The target was a PemK-like, MazF-like toxin of a type II toxin-antitoxin system from Lewinellaceae.

Target sequence (possibly one domain of the protein): MPPFTSTFNRYYVYALRPEVPLPFEFVCCLSSTELQPRYRVDNVTFAPLIPGGPYADNDPFRVPLDPVPGNNGLRITRRMYVAVDALQTIKKDVFLPSSLGRVSATEEREIREKLAAWLGLLPVGDSDRDRSIDTLAAKE

Starting nanobody (VHH), numbered sequentially like the target: EVQLQASGGGLVQAGGSLRLSCAASRSIRYIDFNGWYRQAPGKQRELVASIRSAGRTYYPDSVKGRFAISRDNAENTVYLQMNSLKPEDTAVYYCNTKTLYGGDFWGQGTQVTVSS

Here is the predicted structure of the unmutated complex.
């Protein structure tokens, strides 16, 4: 019988089970919340969190997450950074099923922007923009 | 190239203690896992301690309360304190460092032999 797997919510932070020897402790789920139960997905795509340091503040592919106390907060103990350039997909069962909470709207926006830049994704909703003008002046 | 050097093994009587060290030849960036594994002849390698860069540790039940892992970032060294040693702790002990971008470094091992 296939097991029923929990839905991991996009932009929620999850912790790796302590016994799993992978090189990260916390992850930010990037998988679609809606598609997982629809297709009975048992894996998750995520960006890992790393601890802070002077280089993380200046890295264009790091997004700072700050602790937010309380049941509706983000229950990390210190500032950590989402590494949008280190995406991985693995089975959900290596993670504890309860999340530590959700990133803020500002943090989500920054994750989306840096992830789109890393992956070469185009902005949505700009049907009238002429891309040729962007290359015309300053770079030629 | 990064090299890990495990040391501190030896022969010890049951109930005794040893402290293993794992020194890196240079600083390693983006470490988020340091582990000690052991392997006895004819058995599979098993994780006996790990520490994350944020300080969280893990031990399986077989060694919990007897083993303690620690990390000294200034010296690029990870330690395993082993107390109340038993003959079943006899094994080659290997240190391991994993990094965010796929680095996976192993020491050559140090023999621990616990006599009754």
């Amino acid at each position: 019988m296939p097991p029923f797997t929990s839905t991991f919510n996009r932009y929620y932070v999850y912790a790796l089970r302590p016994e799993v020897p992978l090189p990260f402790e916390f992850v930010c789920c990037l998988s679609s919340t809606e598609l997982q139960p629809r297709y009975r997905v048992d894996n998750v795509t995520f960006a890992p969190l790393i601890p802070g340091g002077p280089y993380a503040d200046n890295d264009p592919f790091r997004v700072p997450l700050d602790p937010v106390p309380g049941n509706n907060g983000l229950r990390i103990t210190r500032r950590m950074y989402v590494a949008v350039d280190a995406l991985q997909t693995i089975k959900k069962d290596v993670f504890l099923p309860s999340s530590l909470g959700r990133v803020s709207a500002t943090e989500e926006r920054e994750i989306r922007e840096k992830l789109a830049a890393w992956l070469g994704l185009l902005p949505v909703g700009d049907s009238d923009r002429d891309r040729s003008i962007d290359t015309l002046a300053a770079k030629e | 190239e990064v090299q890990l050097q495990a040391s501190g093994g030896g022969l010890v009587q049951a109930g005794g203690s040893l402290r293993l060290s794992c020194a890196a030849s240079r600083s390693i960036r983006y470490i988020d896992f340091n582990g000690w594994y052991r392997q006895a002849p004819g058995k599979q390698r098993e994780l006996v301690a790990s520490i994350r860069s944020a300080g969280r540790t893990y031990y399986p039940d077989s060694v919990k309360g007897r083993f303690a892992i620690s990390r000294d970032n200034a010296e690029n060294t990870v330690y395993l304190q082993m107390n109340s040693l038993k003959p079943e702790d006899t094994a080659v002990y290997y240190c391991n460092t994993k990094t965010l971008y796929g680095g996976d470094f192993w020491g050559q091992g140090t023999q621990v032999t616990v006599s009754s």

All structures, and the effect of every sequence change, were inferred by computational prediction rather than measured.

The first mutant combined R52I in the binder's CDR2 with Y101I in CDR3. R52 had hydrogen-bonded to the target backbone at V20, L22 and F24 and lain against E25, while Y101 had hydrogen-bonded to target R62 and D85. The mutant ranked far lower than the starting design, which remained the incumbent. It could not be placed reliably on the target. Isoleucine offers no side-chain hydrogen bonds at either site, but the two effects could not be separated.

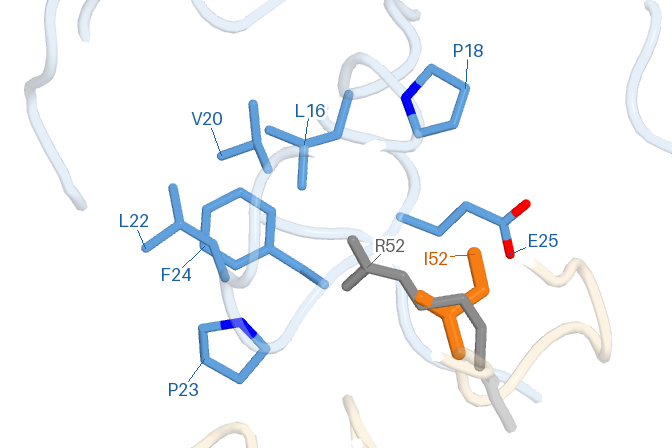
R52I on the incumbent's pose near target V20, L22, F24 and E25, with the old side chain gray, the new one orange and target residues blue. In every panel, a dashed line is a polar contact in that particular model; the text goes by what most predictions agree on, which may be fewer bonds.

A54F replaced a CDR2 alanine that only grazed target E25 and R78. The mutation was predicted to be beneficial, and this mutant became the incumbent. The new ring contacted target F26, L49, I50, P51, R78 and M80, probably filling a largely nonpolar patch that a methyl group could not cover. Elsewhere, binder Y30 met target Y55, and binder L100 lost contact with target I50.

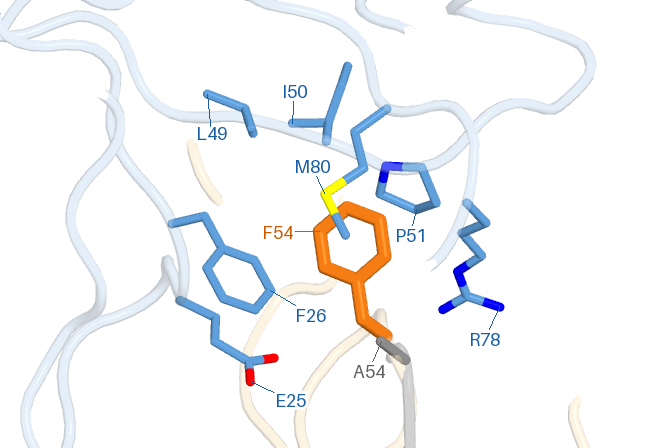
A54F with target F26, L49, I50, P51, R78 and M80.

F54I was then paired with L100Y in CDR3. F54 occupied the patch just described, and L100 rested against target P48 and A86. The result was a large predicted loss, and no dependable complex was obtained. A shorter, branched residue may have underfilled the patch, or tyrosine may have crowded the leucine's site.

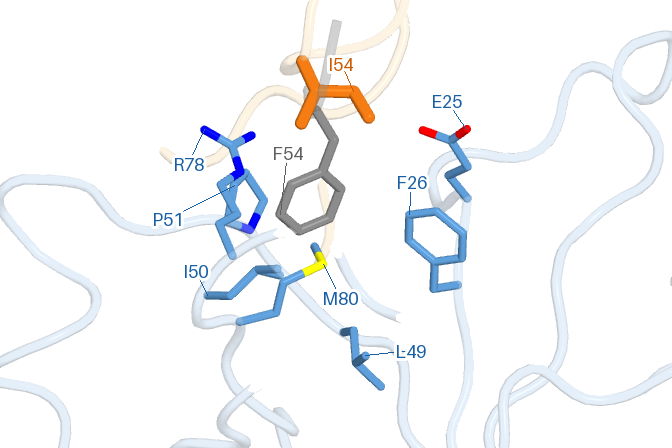
F54I with target F26, L49, I50, P51, R78 and M80.

R29V and Y58L altered CDR1 and CDR2, respectively. R29 had been hydrogen-bonded to target Y55, and Y58 had lain against target P18 and E19. This mutant underperformed severely in silico. Its position on the target was uncertain, so no new contacts could be assigned. Loss of the flat ring beside P18 was one possible cause, although R29V could also have contributed.

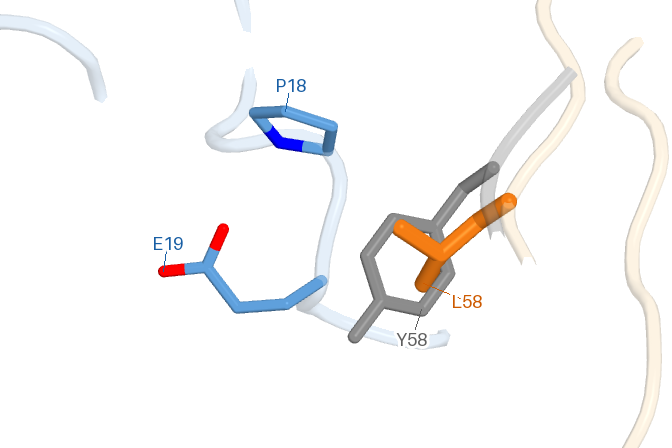
Y58L with target P18 and E19.

Y101F removed only the hydroxyl from the CDR3 tyrosine, which hydrogen-bonded to target R62 and D85 and contacted D85 and A86. It was predicted to impair binding greatly. The phenylalanine retained contact with A86 alone. Because a hydroxyl can both accept a hydrogen bond from arginine and donate one to aspartate, it probably suited this charged pair in a way that a bare ring could not.

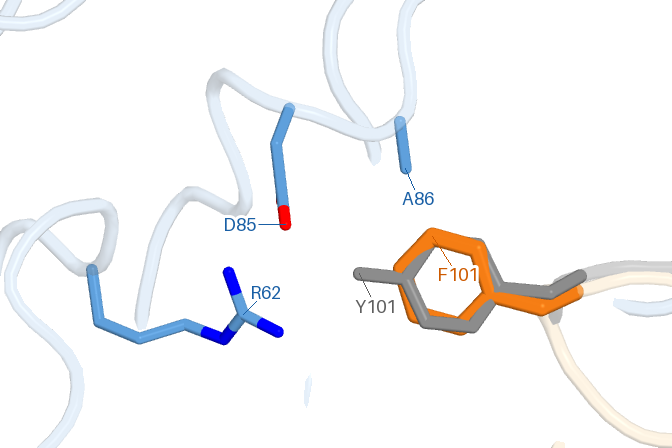
Y101F with target R62, D85 and A86.

R52T and F54A shortened two CDR2 side chains: the arginine bonded to the target backbone at V20, L22 and F24, and the phenylalanine on the patch around target P51 and M80. The pair ranked far below the incumbent and yielded no credible binding geometry. F54A surrendered the earlier gain, but the starting design had docked with alanine there. This implicated R52T as well, perhaps because threonine was too short to reach the target loop.

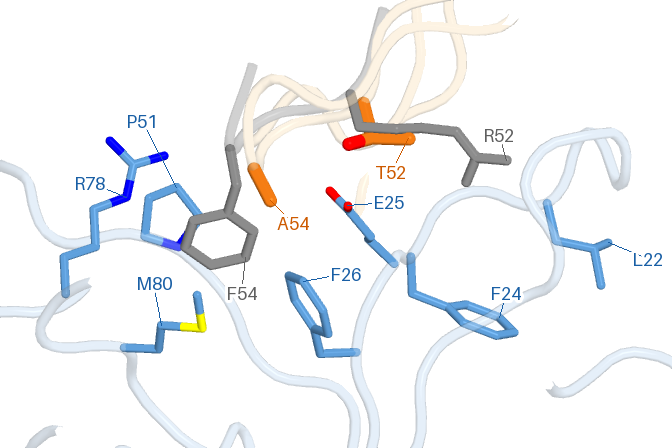
F54A and R52T on the incumbent's pose, with target L22, F24, E25, F26, P51, R78 and M80.

In CDR1, I31V trimmed a residue with no persistent target contact, and D32N neutralized an aspartate that lay against target P23 and F24. The mutant outperformed the incumbent in silico and replaced it. V31 still made no stable contact, whereas N32 touched P23 and hydrogen-bonded to its backbone. Binder F33 and K98 also reached P23, and R52 bonded to the backbone of target P18. An amide can donate to a backbone carbonyl, as a carboxylate cannot, which may explain the gain, although D32N was not tested alone.

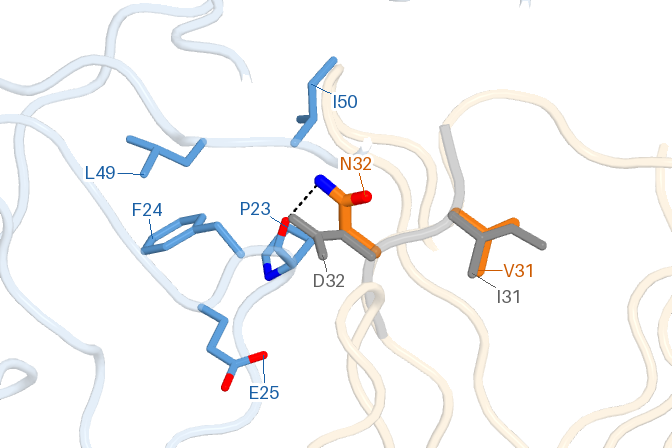
D32N and I31V with target P23, F24, E25, L49 and I50.

S50T, R52T and R56P were introduced together in CDR2. S50 had only brushed target P18, R52 had bonded to the target backbone at P18, V20 and L22, and R56 had contacted target E25. The combination was predicted to be strongly deleterious. Where this binder would sit was unresolved. Threonine at 52 again may have fallen short of the target, and proline may have distorted the CDR2 backbone, but no single mutation could be held responsible.

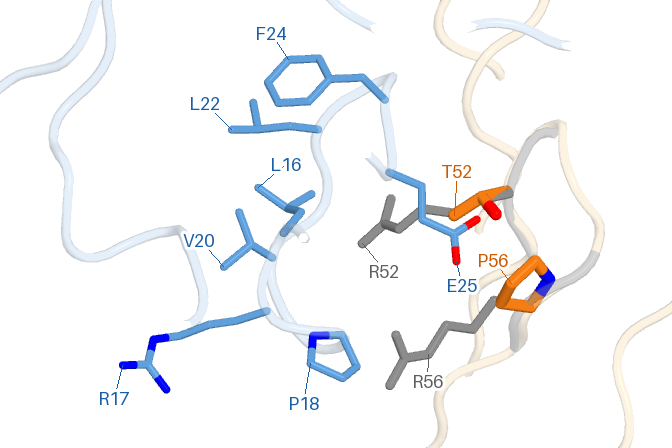
R52T and R56P on the incumbent's pose, with target P18, V20, L22, F24 and E25.

Another mutant carried R29D, Y30N and F33Y in CDR1. R29 had leaned on target Y55, Y30 had made marginal contact with target Y55, D59 and R62, and F33 had covered target P21, L22 and P23. It ranked higher, and all three mutations were carried forward. D29 and N30 made no lasting contacts, while Y33 kept those of the phenylalanine. Binder V31 now touched target I50, S53 bonded to the backbone of target P23, and R56 formed a backbone hydrogen bond with target E25. N32 lost its hold on P23, and R52 its bond to P18. The gain may have reflected a small resettling of the loops, but the contacts did not single out a cause.

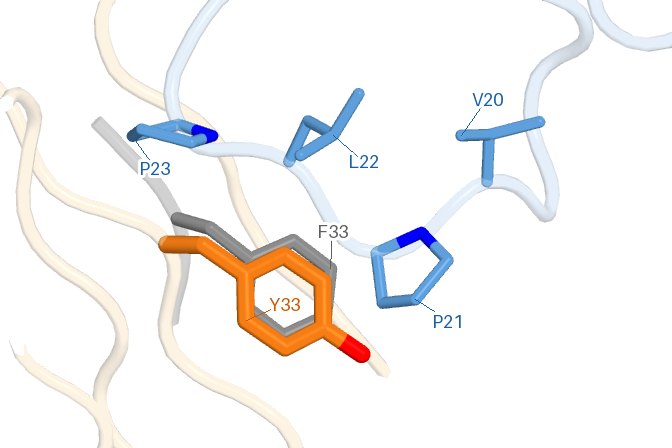
F33Y with target V20, P21, L22 and P23.

Y33P removed the CDR1 ring that lay over target P21, L22 and P23. A predicted loss followed. P33 had no consistent target contact, binder R52 shifted its interactions toward target L16, L22 and P23, and the contact between binder V31 and target I50 disappeared. Aromatic rings stack well against prolines, so both phenylalanine and tyrosine probably suited this loop better than a compact residue that also restricts the backbone.

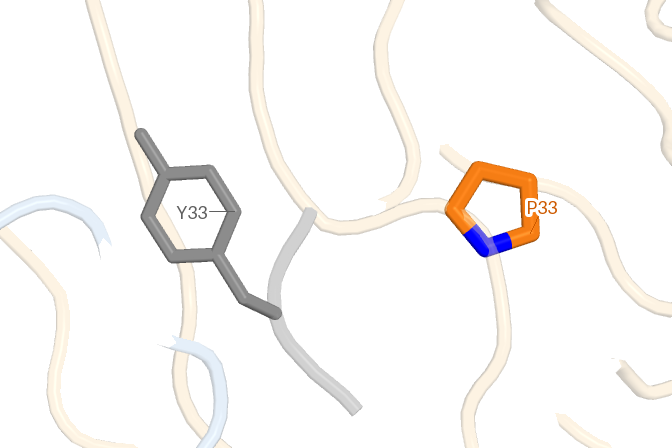
Y33P, with the previous binder superimposed on the new pose and no target residue near enough to draw.

Y101R put a positive charge in place of the tyrosine that bridged target R62 and D85 and touched A86. The mutant ranked lower than the incumbent. R101 formed a salt bridge with D85 but also came close to the like-charged R62, and repulsion probably offset the attraction. Together with Y101F, this suggested that the site favored a neutral polar group compatible with both charges.

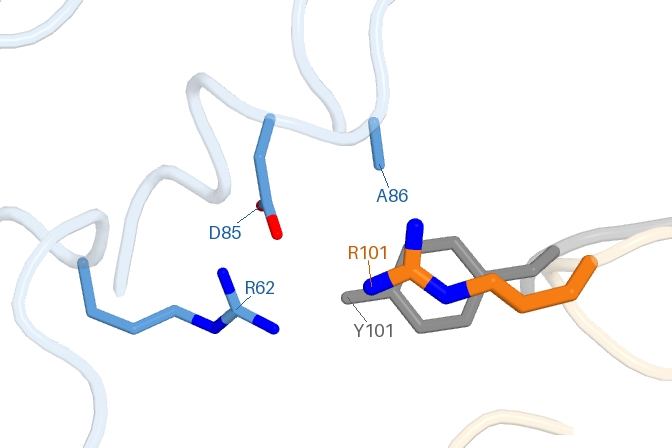
Y101R with target R62, D85 and A86.

S53K lengthened a CDR2 serine that hydrogen-bonded to the backbone of target P23 and contacted P51. This change was predicted to be deleterious. The lysine kept the P51 contact but not the hydrogen bond, and new bonds from binder R52 to the target backbone at P18 and L22 evidently did not compensate. A long, charged side chain may have been a poor fit for the space between these prolines.

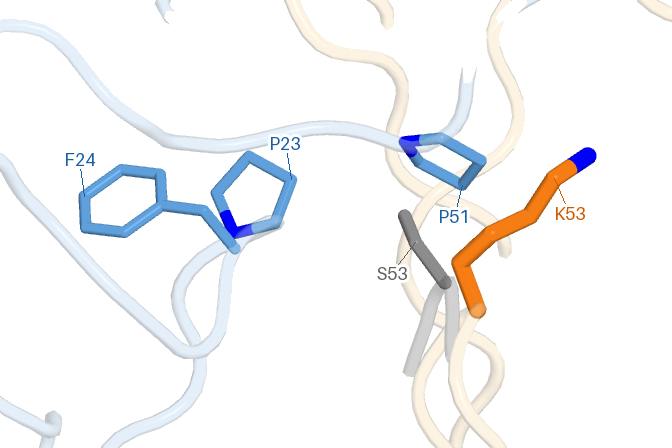
S53K with target P23, F24 and P51.

F54I was tested again, now with L100R. In the incumbent, F54 contacted target L49, I50, P51, R78 and M80, and L100 contacted target I50 and A86. The mutant fell far in the ranking, with no trustworthy placement on the target. Reduced coverage at 54 and a charge on the nonpolar surface beside 100 were both plausible causes. Since both F54I mutants also changed L100, neither position's share could be established.

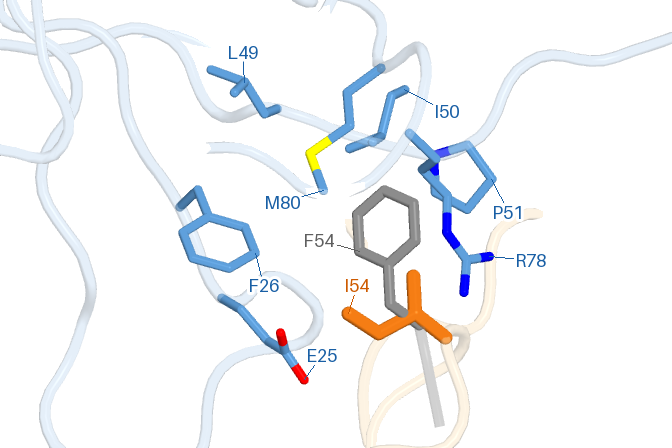
F54I on the incumbent's pose, with target F26, L49, I50, P51, R78 and M80.

R52L exchanged the CDR2 arginine, then bonded to the target backbone at V20 and F24 and touching E25, for a nonpolar residue. It was predicted to be neutral and was not retained. L52 nestled against target P23, F24 and E25, binder R56 gained a salt bridge with E25, and binder L100 reached F24. Binder S53 lost its contacts with P23 and P51, and F54 its contact with I50. The arginine's hydrogen bonds thus appeared replaceable by nonpolar contact. The earlier isoleucine and threonine mutants might instead have suffered from branching next to the backbone or from their accompanying mutations.

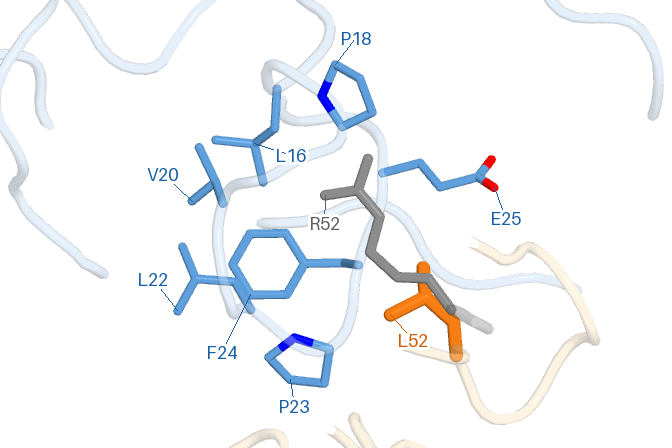
R52L with target V20, L22, P23, F24 and E25.

K98F substituted an aromatic ring for a CDR3 lysine that lay against target P21. The mutant underperformed the incumbent by a wide margin in silico. F98 nevertheless touched target P21, L22 and P23, and binder R52 gained a bond to the backbone of P18. These contacts did not explain the loss, and showed that a broader modelled footprint need not rank higher.

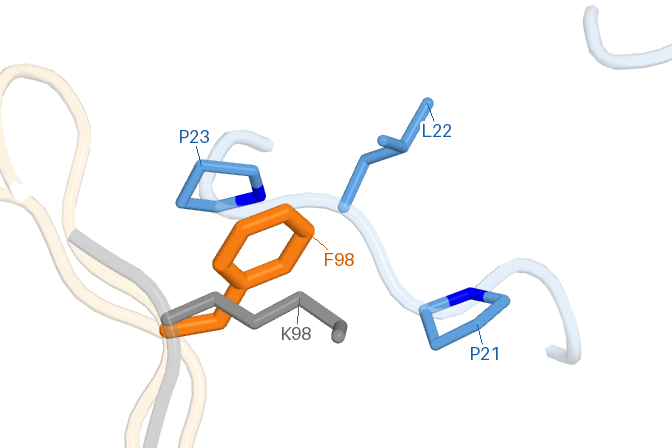
K98F with target P21, L22 and P23.

F54Y and Y58F added a hydroxyl to one CDR2 ring and removed it from another. F54 had occupied the patch spanning target L49 to P51, R78 and M80, and Y58 had rested on target P18 and E19. The ranking was essentially unchanged, and the incumbent was kept. Y54 preserved most of the patch contacts and hydrogen-bonded to the backbone of I50, while F58 matched the tyrosine's contacts. Binder R52 and R56 rearranged their bonds to the target. The rings probably mattered more than the hydroxyls, although opposing effects could have cancelled.

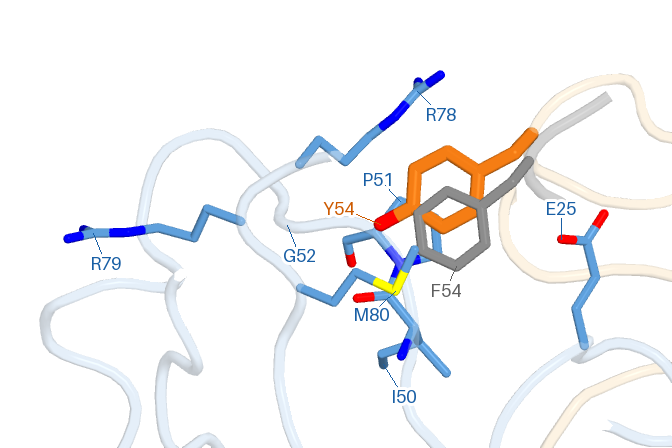
F54Y with target I50, P51, R78 and M80.

R52W and R56S replaced both CDR2 arginines. R52 had bonded to the target backbone at V20 and F24, both had touched target E25, and R56 had formed a backbone hydrogen bond with it. The pair was predicted to improve binding, and the mutant became the incumbent. W52 contacted target L16, P18 and E25 and hydrogen-bonded to the backbone of L22, while S56 hydrogen-bonded to E25. Binder N32 and K98 regained contact with target P23, although V31, Y33 and S53 each lost an interaction. Tryptophan may have combined the nonpolar contact seen with leucine and the hydrogen-bond donation seen with arginine, but its effect was not isolated from that of R56S.

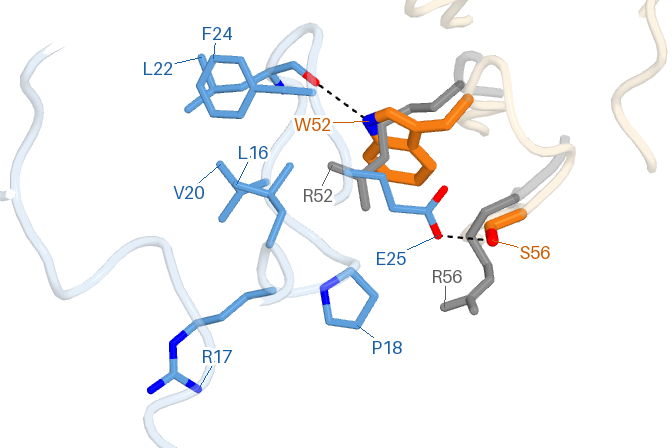
R52W and R56S with target L16, P18, V20, L22, F24 and E25.

Y58R replaced the CDR2 tyrosine lying against target P18 and E19. It produced a predicted loss. R58 touched only P18 and formed no salt bridge with E19, and binder W52 lost its own contact with P18. An aromatic ring at 58 probably covered this part of the loop better and may have helped to position the tryptophan.

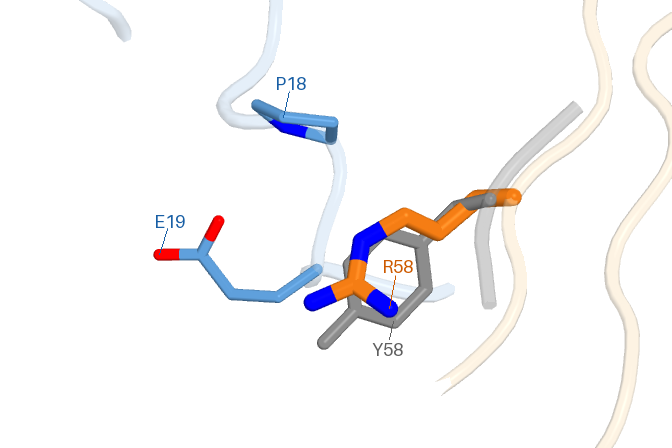
Y58R with target P18 and E19.

The best design overall carried R29D, Y30N, I31V, D32N, F33Y, R52W, A54F and R56S. It ranked far higher than the starting nanobody, and its interface was predicted with confidence.

Final sequence: EVQLQASGGGLVQAGGSLRLSCAASRSIDNVNYNGWYRQAPGKQRELVASIWSFGSTYYPDSVKGRFAISRDNAENTVYLQMNSLKPEDTAVYYCNTKTLYGGDFWGQGTQVTVSS

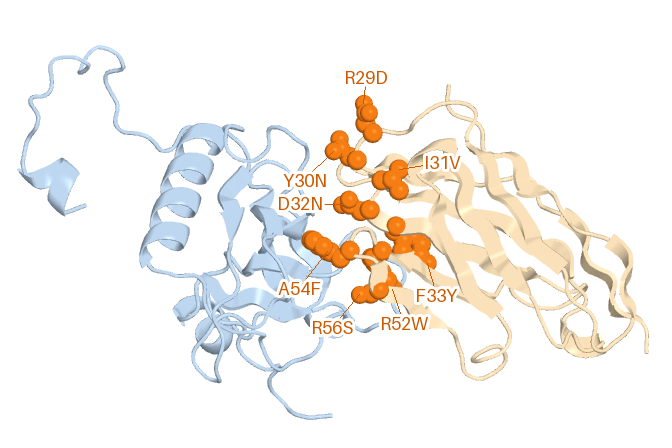
The whole final complex, with the target pale blue, the binder pale orange and side chains that differ from the start as orange spheres.

Taken together, the predictions favored aromatic coverage of two target surfaces and a polar link to a third. The patch formed by target F26, L49, I50, P51, R78 and M80 favored a ring at binder position 54, with phenylalanine clearly preferred to alanine and tyrosine apparently tolerated. The proline-rich target stretch from L16 to E25 favored rings at binder positions 33 and 58 and a sizeable residue at 52, where tryptophan, paired with S56, ranked best. Binder N32 and S56 supplied neutral hydrogen-bonding groups for the target's P23 backbone and E25. The target's R62 and D85 pair favored tyrosine at binder position 101, hydroxyl included. Binder L100 sat on the nonpolar target residues P48, I50 and A86, although it was never varied alone.

As single changes, the predictions disfavored proline at binder position 33, lysine at 53, arginine at 58, phenylalanine at 98, and phenylalanine or arginine at 101. They also argued, less directly, against threonine or isoleucine at 52, and against replacing F54 and L100 together.